User: The target is a bacterial adhesin: MKKHLTGMIVTGLLSAPALAQEFTCQLENNKYVSVVVEKGKTPAYRYGTLAKPEITLPVKGNAKNGVYVGQTMFSGGGSAYIRFENGPFNYVVYSGMGRGWEFTGLAVYKGDKVINKKVCKTDLGIYDVLNYGLPEDESGEIYAMDPNSQ

The starting nanobody, numbered sequentially rather than by an antibody scheme, is: QVQLVESGGGMVQPGGSLRLSCAASGFTVYGNEMSWVRRAPGKGPEWVSTIEPGSGDTSYADSVKGRFTISRDNAKNTLYLQMNSLKPEDTALYYCTANATVTIGGEPKLWWYWGQGTQVTVSS

Backbone model:
């Protein structure tokens, strides 16, 4: 598609300008979780207070530090997530909604078992994760939001 | 390849009407669950309405029952939301969403898709 040579906006029309997008919520424990996503760059995850991060992902040099997106569907809606690997742990930031419910937050997994979950007090807004250009999660069913675990 | 494009938003006075459209490509509106979701300023997303694949059975949030009507035109592959008796609390960014199966590389894939949204503002 690089043959579009309309000179006025020849600005390489070929790919949309990459813009960084930040998604942030305050969790029920008053800590903040945020994710910064920009096409063509490794996303960044931060957890902690506004003044000081306690966890920053991905961890440089970690053998398992991938970042993936996934979705699960529910009647009238679904759940979307971004998963940050850190060794045997997975930090999954999700937004979900369906008929008469909404739930967003952070789930931490060890292997395929949830070991910690925190609900956002505010909306996180990561519903259209497919538009971020991140690898789809091939094992996404493990990390899918379970409506019963809200 | 999958695309949902909403249109028809705008500014309207209380008691007025708007019709939103969502043009779908990459899958059929007939064969997939289609919904409208809205996000009011400072609030999380709220489900508004769903039309079921095949049967076309409809459902609505209590806050919009009797005022809003979801429909589809299968020949144009387009979803609609007719909004009547609009209230200031209907002010929101309205999204078309789909739980849709799309074939990629000969394999079906089932995903939750969102459009970009169309703004509806109800004010004097």

All structures and outcomes here are computed predictions, plausible but unverified by experiment.

The binder's Ala100, in CDR3, has no steady contact with the target. Mutating Ala100 to Phe would impair recognition. True?

Model: True, recognition is predicted to suffer. The design has no reliable pose, so contacts cannot explain why.

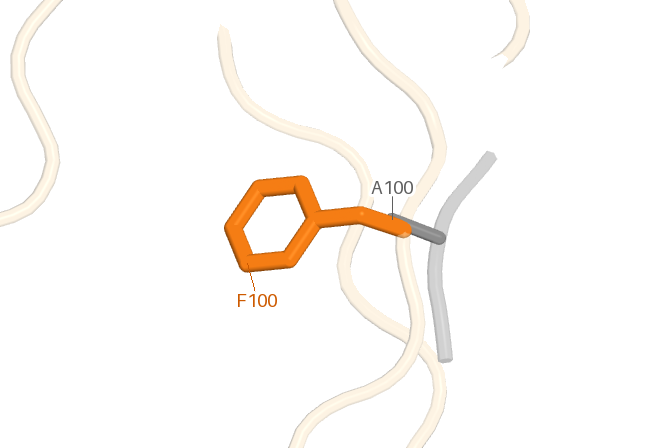
Ala100 to Phe, with the old side chain gray and the new one orange; target residues, otherwise blue, are too distant to appear. Each close-up shows one of several predicted models, with close polar atoms joined by dashes; the text follows the consensus of the predictions, so the two can differ.

User: Glu33 in CDR1 hydrogen-bonds to the backbone of target Gly76. What is the impact of Glu33 to Asn on binding strength?

Model: Predicted strength decreases, and the binder's placement becomes uncertain. The shorter Asn may not reach that backbone.

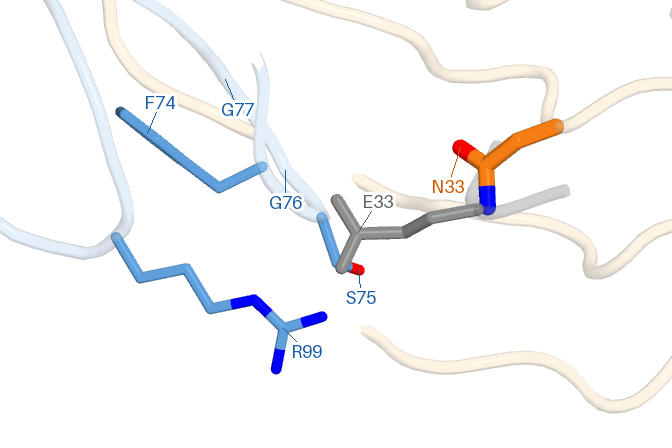
Glu33 to Asn, beside target Phe74 through Gly77 and Arg99.

User: Trp112 in CDR3 makes a backbone hydrogen bond to target Gln71 and rests against Gly77, Gly78, Ser79, Met97 and Tyr127. Would Trp112 to Ser make binding worse or better?

Model: Worse, in the prediction, with no dependable pose. Ser probably cannot fill the space the broad indole ring occupies.

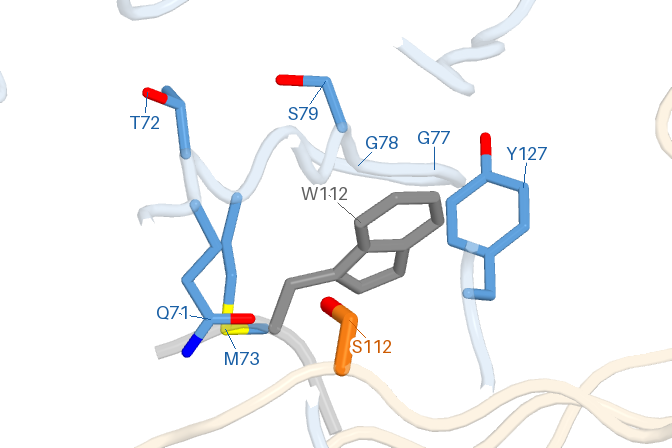
Trp112 to Ser, with target residues including Gln71, Gly78 and Tyr127.

User: Ser35 in CDR1 only grazes target Gly76. Is Ser35 to Glu neutral for binding?

Model: No, it is predicted to be detrimental. No clear pose emerges, but a longer, charged side chain may be hard to accommodate by this target loop.

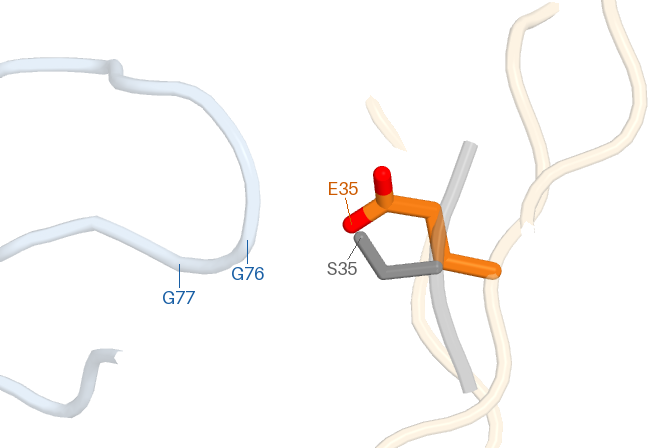
Ser35 to Glu, near target Gly76 and Gly77.

User: Ser59 in CDR2 hydrogen-bonds to target Arg99. Ser59 to Tyr would impair recognition. True?

Model: Not true; predicted recognition stays about level. Tyr lies against Arg99, perhaps making up for the lost hydrogen bond, and binder Trp112 picks up target Met73. The starting design remains the parent.

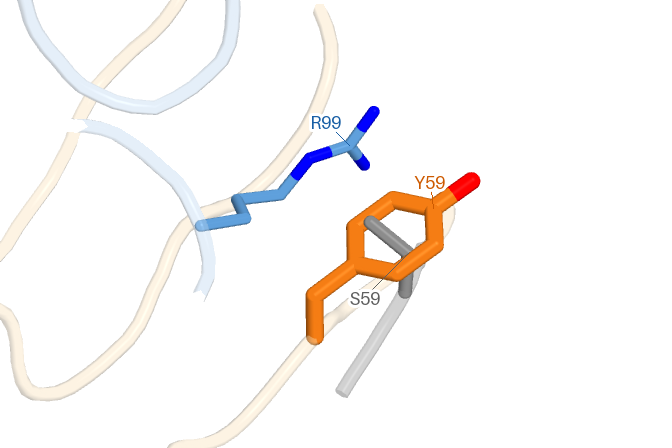
Ser59 to Tyr, beside target Arg99.

User: Trp111 in CDR3 sits against target Gln71, Leu130 and Glu136. How does Trp111 to His affect binding strength?

Model: Predicted strength increases greatly, and this design becomes the parent. His keeps the Leu130 contact and hydrogen-bonds to Glu136, while binder Trp112 gains target Met73. A smaller, more polar ring probably suits a spot where a hydrophobic side chain adjoins an acidic one.

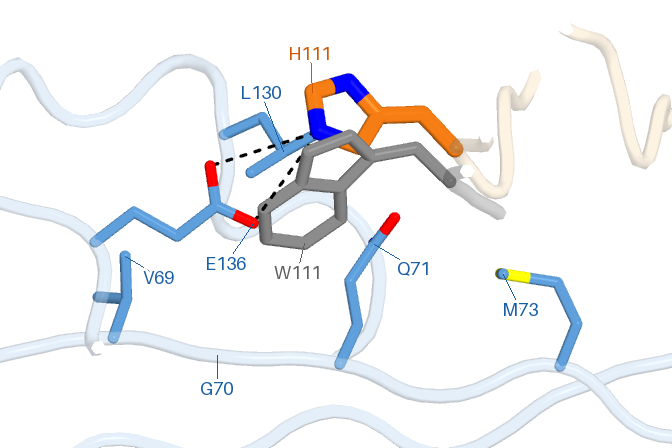
Trp111 to His, with target residues including Gln71, Leu130 and Glu136.

User: In this parent, Trp112 touches target Met73 as well as its earlier partners. Would Trp112 to Ser be worse or better here?

Model: Far worse for predicted binding. The binder again lacks a reliable placement, suggesting that His111 cannot compensate for losing the indole.

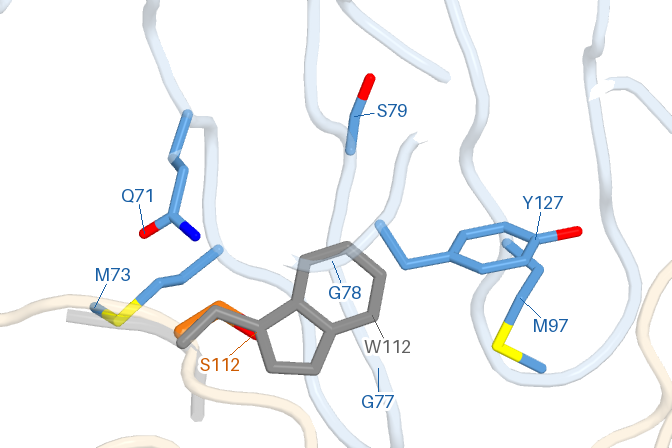
Trp112 to Ser, with target residues including Met73, Met97 and Tyr127.

User: The binder's Asn99, in CDR3, touches target Met73 and hydrogen-bonds to the backbones of Phe74 and Gly77. Is Asn99 to Tyr neutral?

Model: No, it is computed to be detrimental. Tyr keeps the Met73 contact and the Gly77 bond but loses the Phe74 bond. Binder Glu33 and Trp47 also lose their hold on target Gly76, and binder Ser59 its bond to target Arg99. The bulky ring may nudge the binder off this loop.

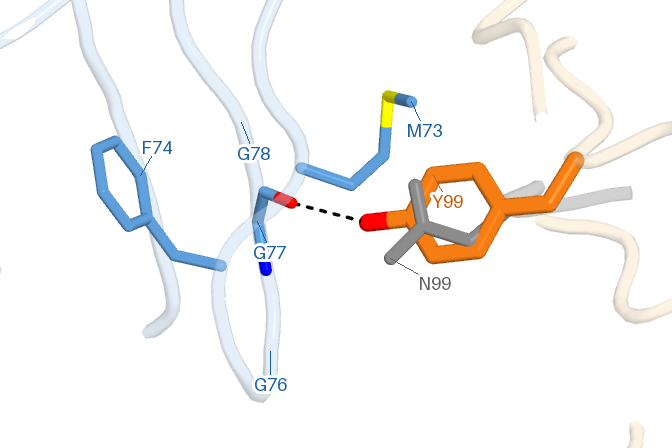
Asn99 to Tyr, with target residues including Met73, Phe74 and Gly77.

User: Glu52 in CDR2 forms a salt bridge with target Arg99 in the starting design, but only brushes it in the parent. Glu52 to Arg would impair recognition. True?

Model: True, predicted recognition is severely impaired. The new Arg sits near target Arg99, and binder Asn99 loses its bonds to target Phe74 and Gly77. Repulsion between the positive charges likely disturbs the neighboring interface.

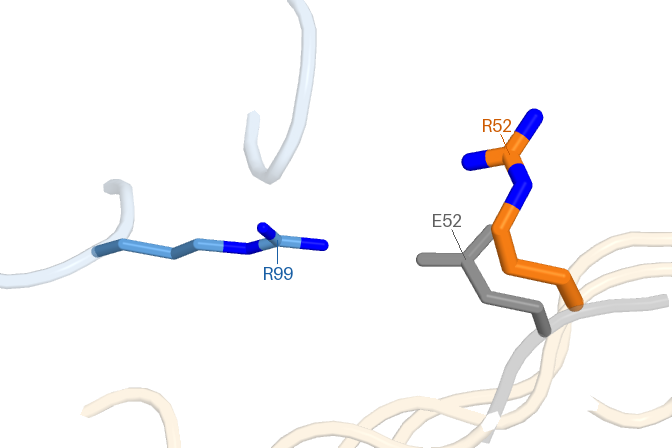
Glu52 to Arg, near target Arg99.

User: Trp112 still spans the target patch around Met73, Met97 and Tyr127. What does Trp112 to Ala do to binding strength?

Model: Predicted strength falls sharply, and no trustworthy pose remains. Ala is nonpolar, but its methyl group is presumably much too small for this patch.

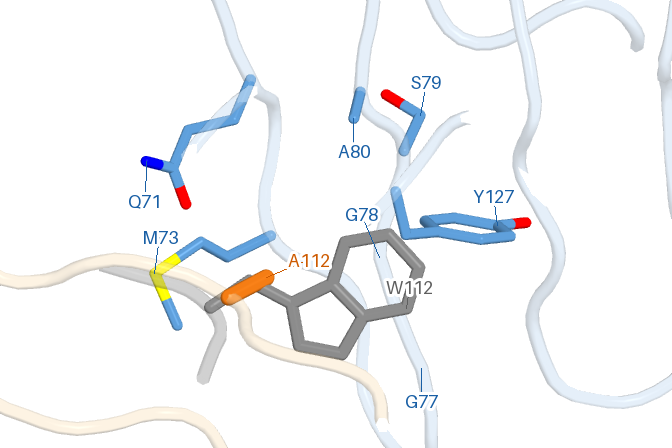
Trp112 to Ala, with target residues including Met73, Ser79 and Tyr127.

User: Binder Asn99 contacts target Met73 and bonds to the Phe74 and Gly77 backbones. Hypothetically, would Asn99 to His make binding worse or better?

Model: Better, by prediction, and this design is the new parent. His retains the Met73 contact and the Gly77 bond, though not the Phe74 bond, and binder Lys109 gains a salt bridge with target Glu136. Being smaller than Tyr, His may bond to the loop without displacing its neighbors.

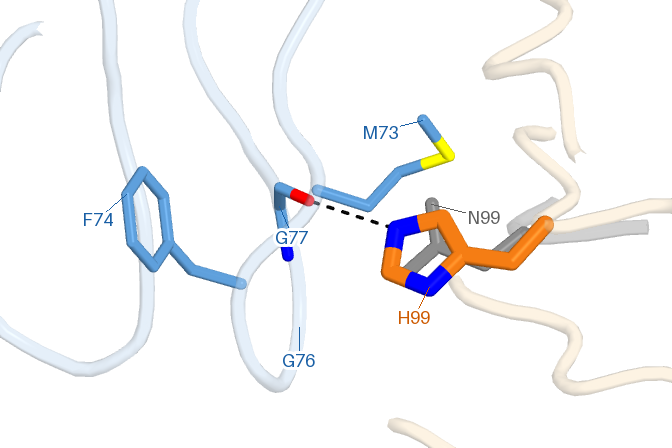
Asn99 to His, beside target Met73, Phe74, Gly76 and Gly77.

User: With His99 in place, Trp112 keeps the same target partners, including Gly77 through Ser79. Is Trp112 to Asn a neutral mutation?

Model: No, it is predicted to be highly detrimental, leaving the pose unresolved. A small polar amide is probably a poor substitute for a flat ring lying over glycines.

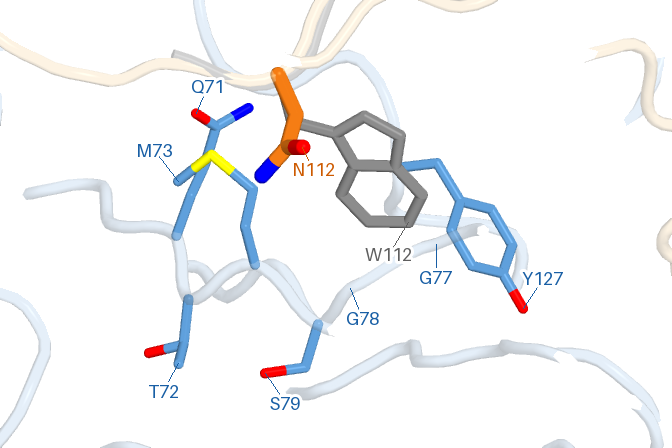
Trp112 to Asn, laid onto the parent's pose, with target residues including Met73, Gly78 and Tyr127.

User: His111 touches target Leu130 and Glu136, hydrogen-bonding to the latter. His111 to Thr would impair recognition. True?

Model: True, and the predicted loss is large. Thr makes only glancing contact with target Gln71 and Met73. Polarity alone seems insufficient without the reach to engage Leu130 and Glu136.

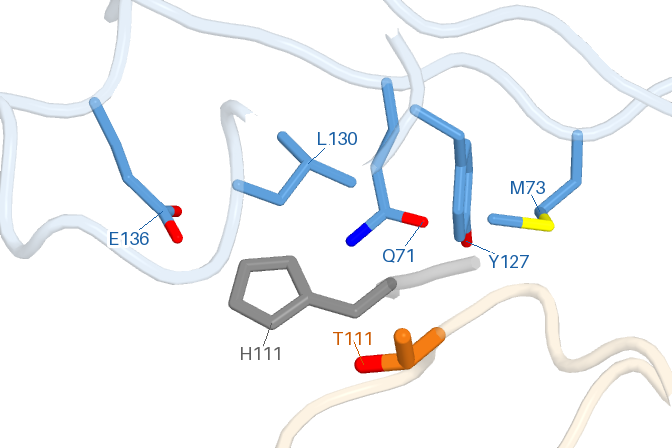
His111 to Thr, with target residues including Gln71, Leu130 and Glu136.

User: Trp112 bonds through its backbone to target Gln71 and covers the patch around Met97 and Tyr127. What is the impact of Trp112 to Thr?

Model: Computed binding strength drops steeply, with no settled pose. Thr has the same backbone groups, so the missing ring is the likely cause.

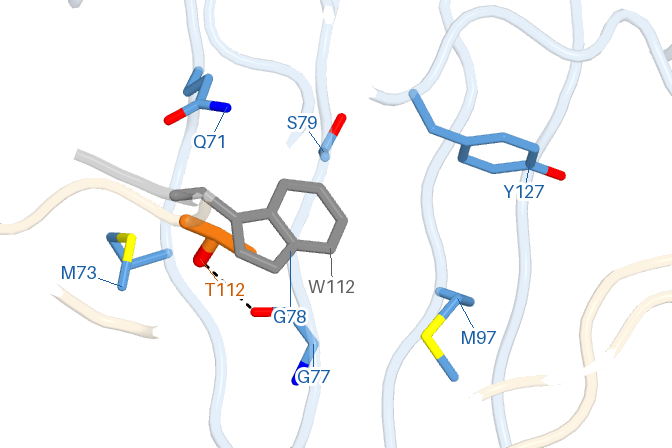
Trp112 to Thr, with target residues including Gln71, Met97 and Tyr127.

User: Pro53 in CDR2 makes no lasting target contact. Would Pro53 to Gly make binding worse or better?

Model: Better, as modelled, so this design becomes the parent. Gly makes no lasting contact either, leaving the gain unexplained by contacts. Added flexibility might let CDR2 settle more favorably.

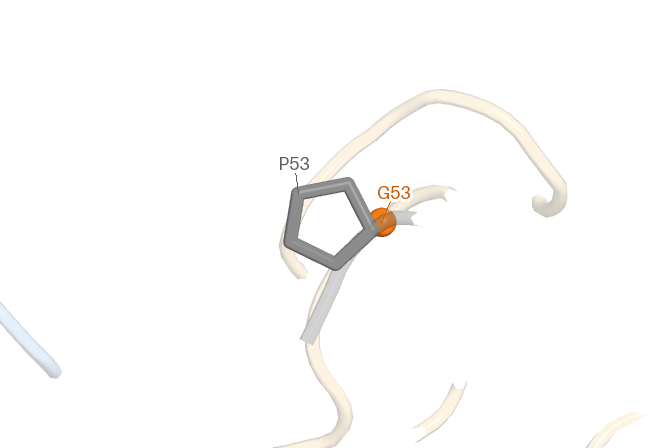
Pro53 to Gly, with no target residue near enough to draw.

User: The binder's His99 touches target Met73 and hydrogen-bonds to the Gly77 backbone. Is His99 to Phe neutral?

Model: No, it is expected to be strongly detrimental. Phe lies against target Thr72, Met73 and Gly77, but its side chain cannot hydrogen-bond. Binder Glu33, Arg39 and Trp112 also lose their respective links to target Gly76, Asp123 and Met73. A larger ring with no polar anchor may shift the whole binder.

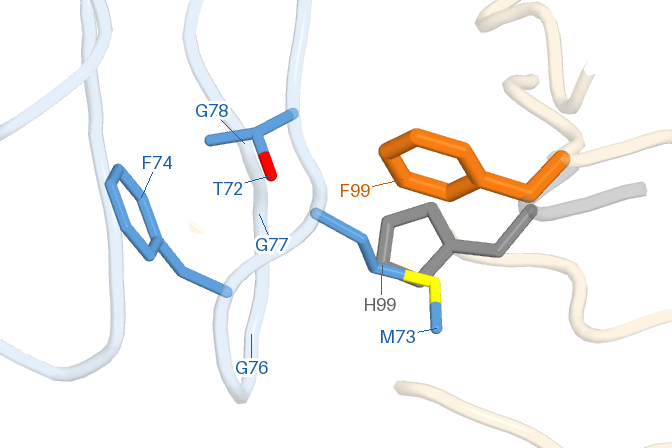
His99 to Phe, with target residues including Thr72, Met73 and Gly77.

User: Which design is best overall?

Model: The one combining Trp111 to His, Asn99 to His and Pro53 to Gly. It is predicted to bind far better than the start, with a confidently modelled interface.

Its sequence is: QVQLVESGGGMVQPGGSLRLSCAASGFTVYGNEMSWVRRAPGKGPEWVSTIEGGSGDTSYADSVKGRFTISRDNAKNTLYLQMNSLKPEDTALYYCTAHATVTIGGEPKLHWYWGQGTQVTVSS

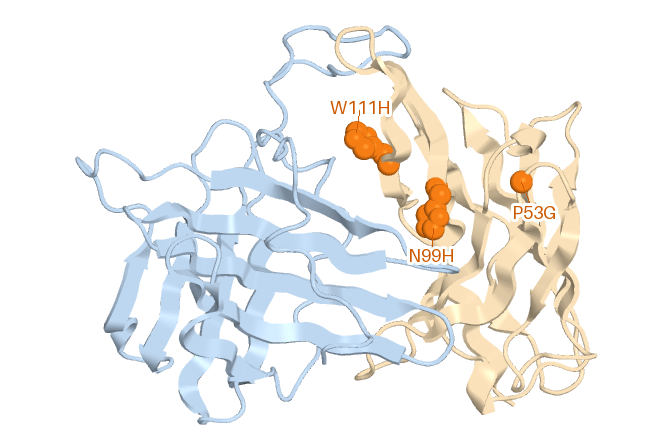
The final complex, with the target pale blue, the binder pale orange and the side chains that differ from the start as orange spheres.

User: What does this target want from a binder?

Model: The predictions favor an interface built around CDR3. Position 112 needs the broad ring of Trp over target Gly77 through Ser79, Met73, Met97 and Tyr127, although only much smaller replacements are compared here. Position 111 favors His, which reaches target Leu130 and bonds to Glu136. Position 99 favors a modestly sized hydrogen-bonding side chain, preferably His, against the target's Gly77 backbone. Away from the contacts, Gly is preferred over Pro at 53.

The modelled interface also draws on framework residues that these mutations leave untested: Val37 and Pro45 on target Met97, Trp47 on target Gly76 and Arg99, Trp114 on target Tyr127, and Arg39 paired with target Asp123.

The predictions argue against small residues at 112, Thr at 111, Phe or Tyr at 99, and a positive charge at 52 facing target Arg99. They also disfavor Asn at 33, Glu at 35 and Phe at 100.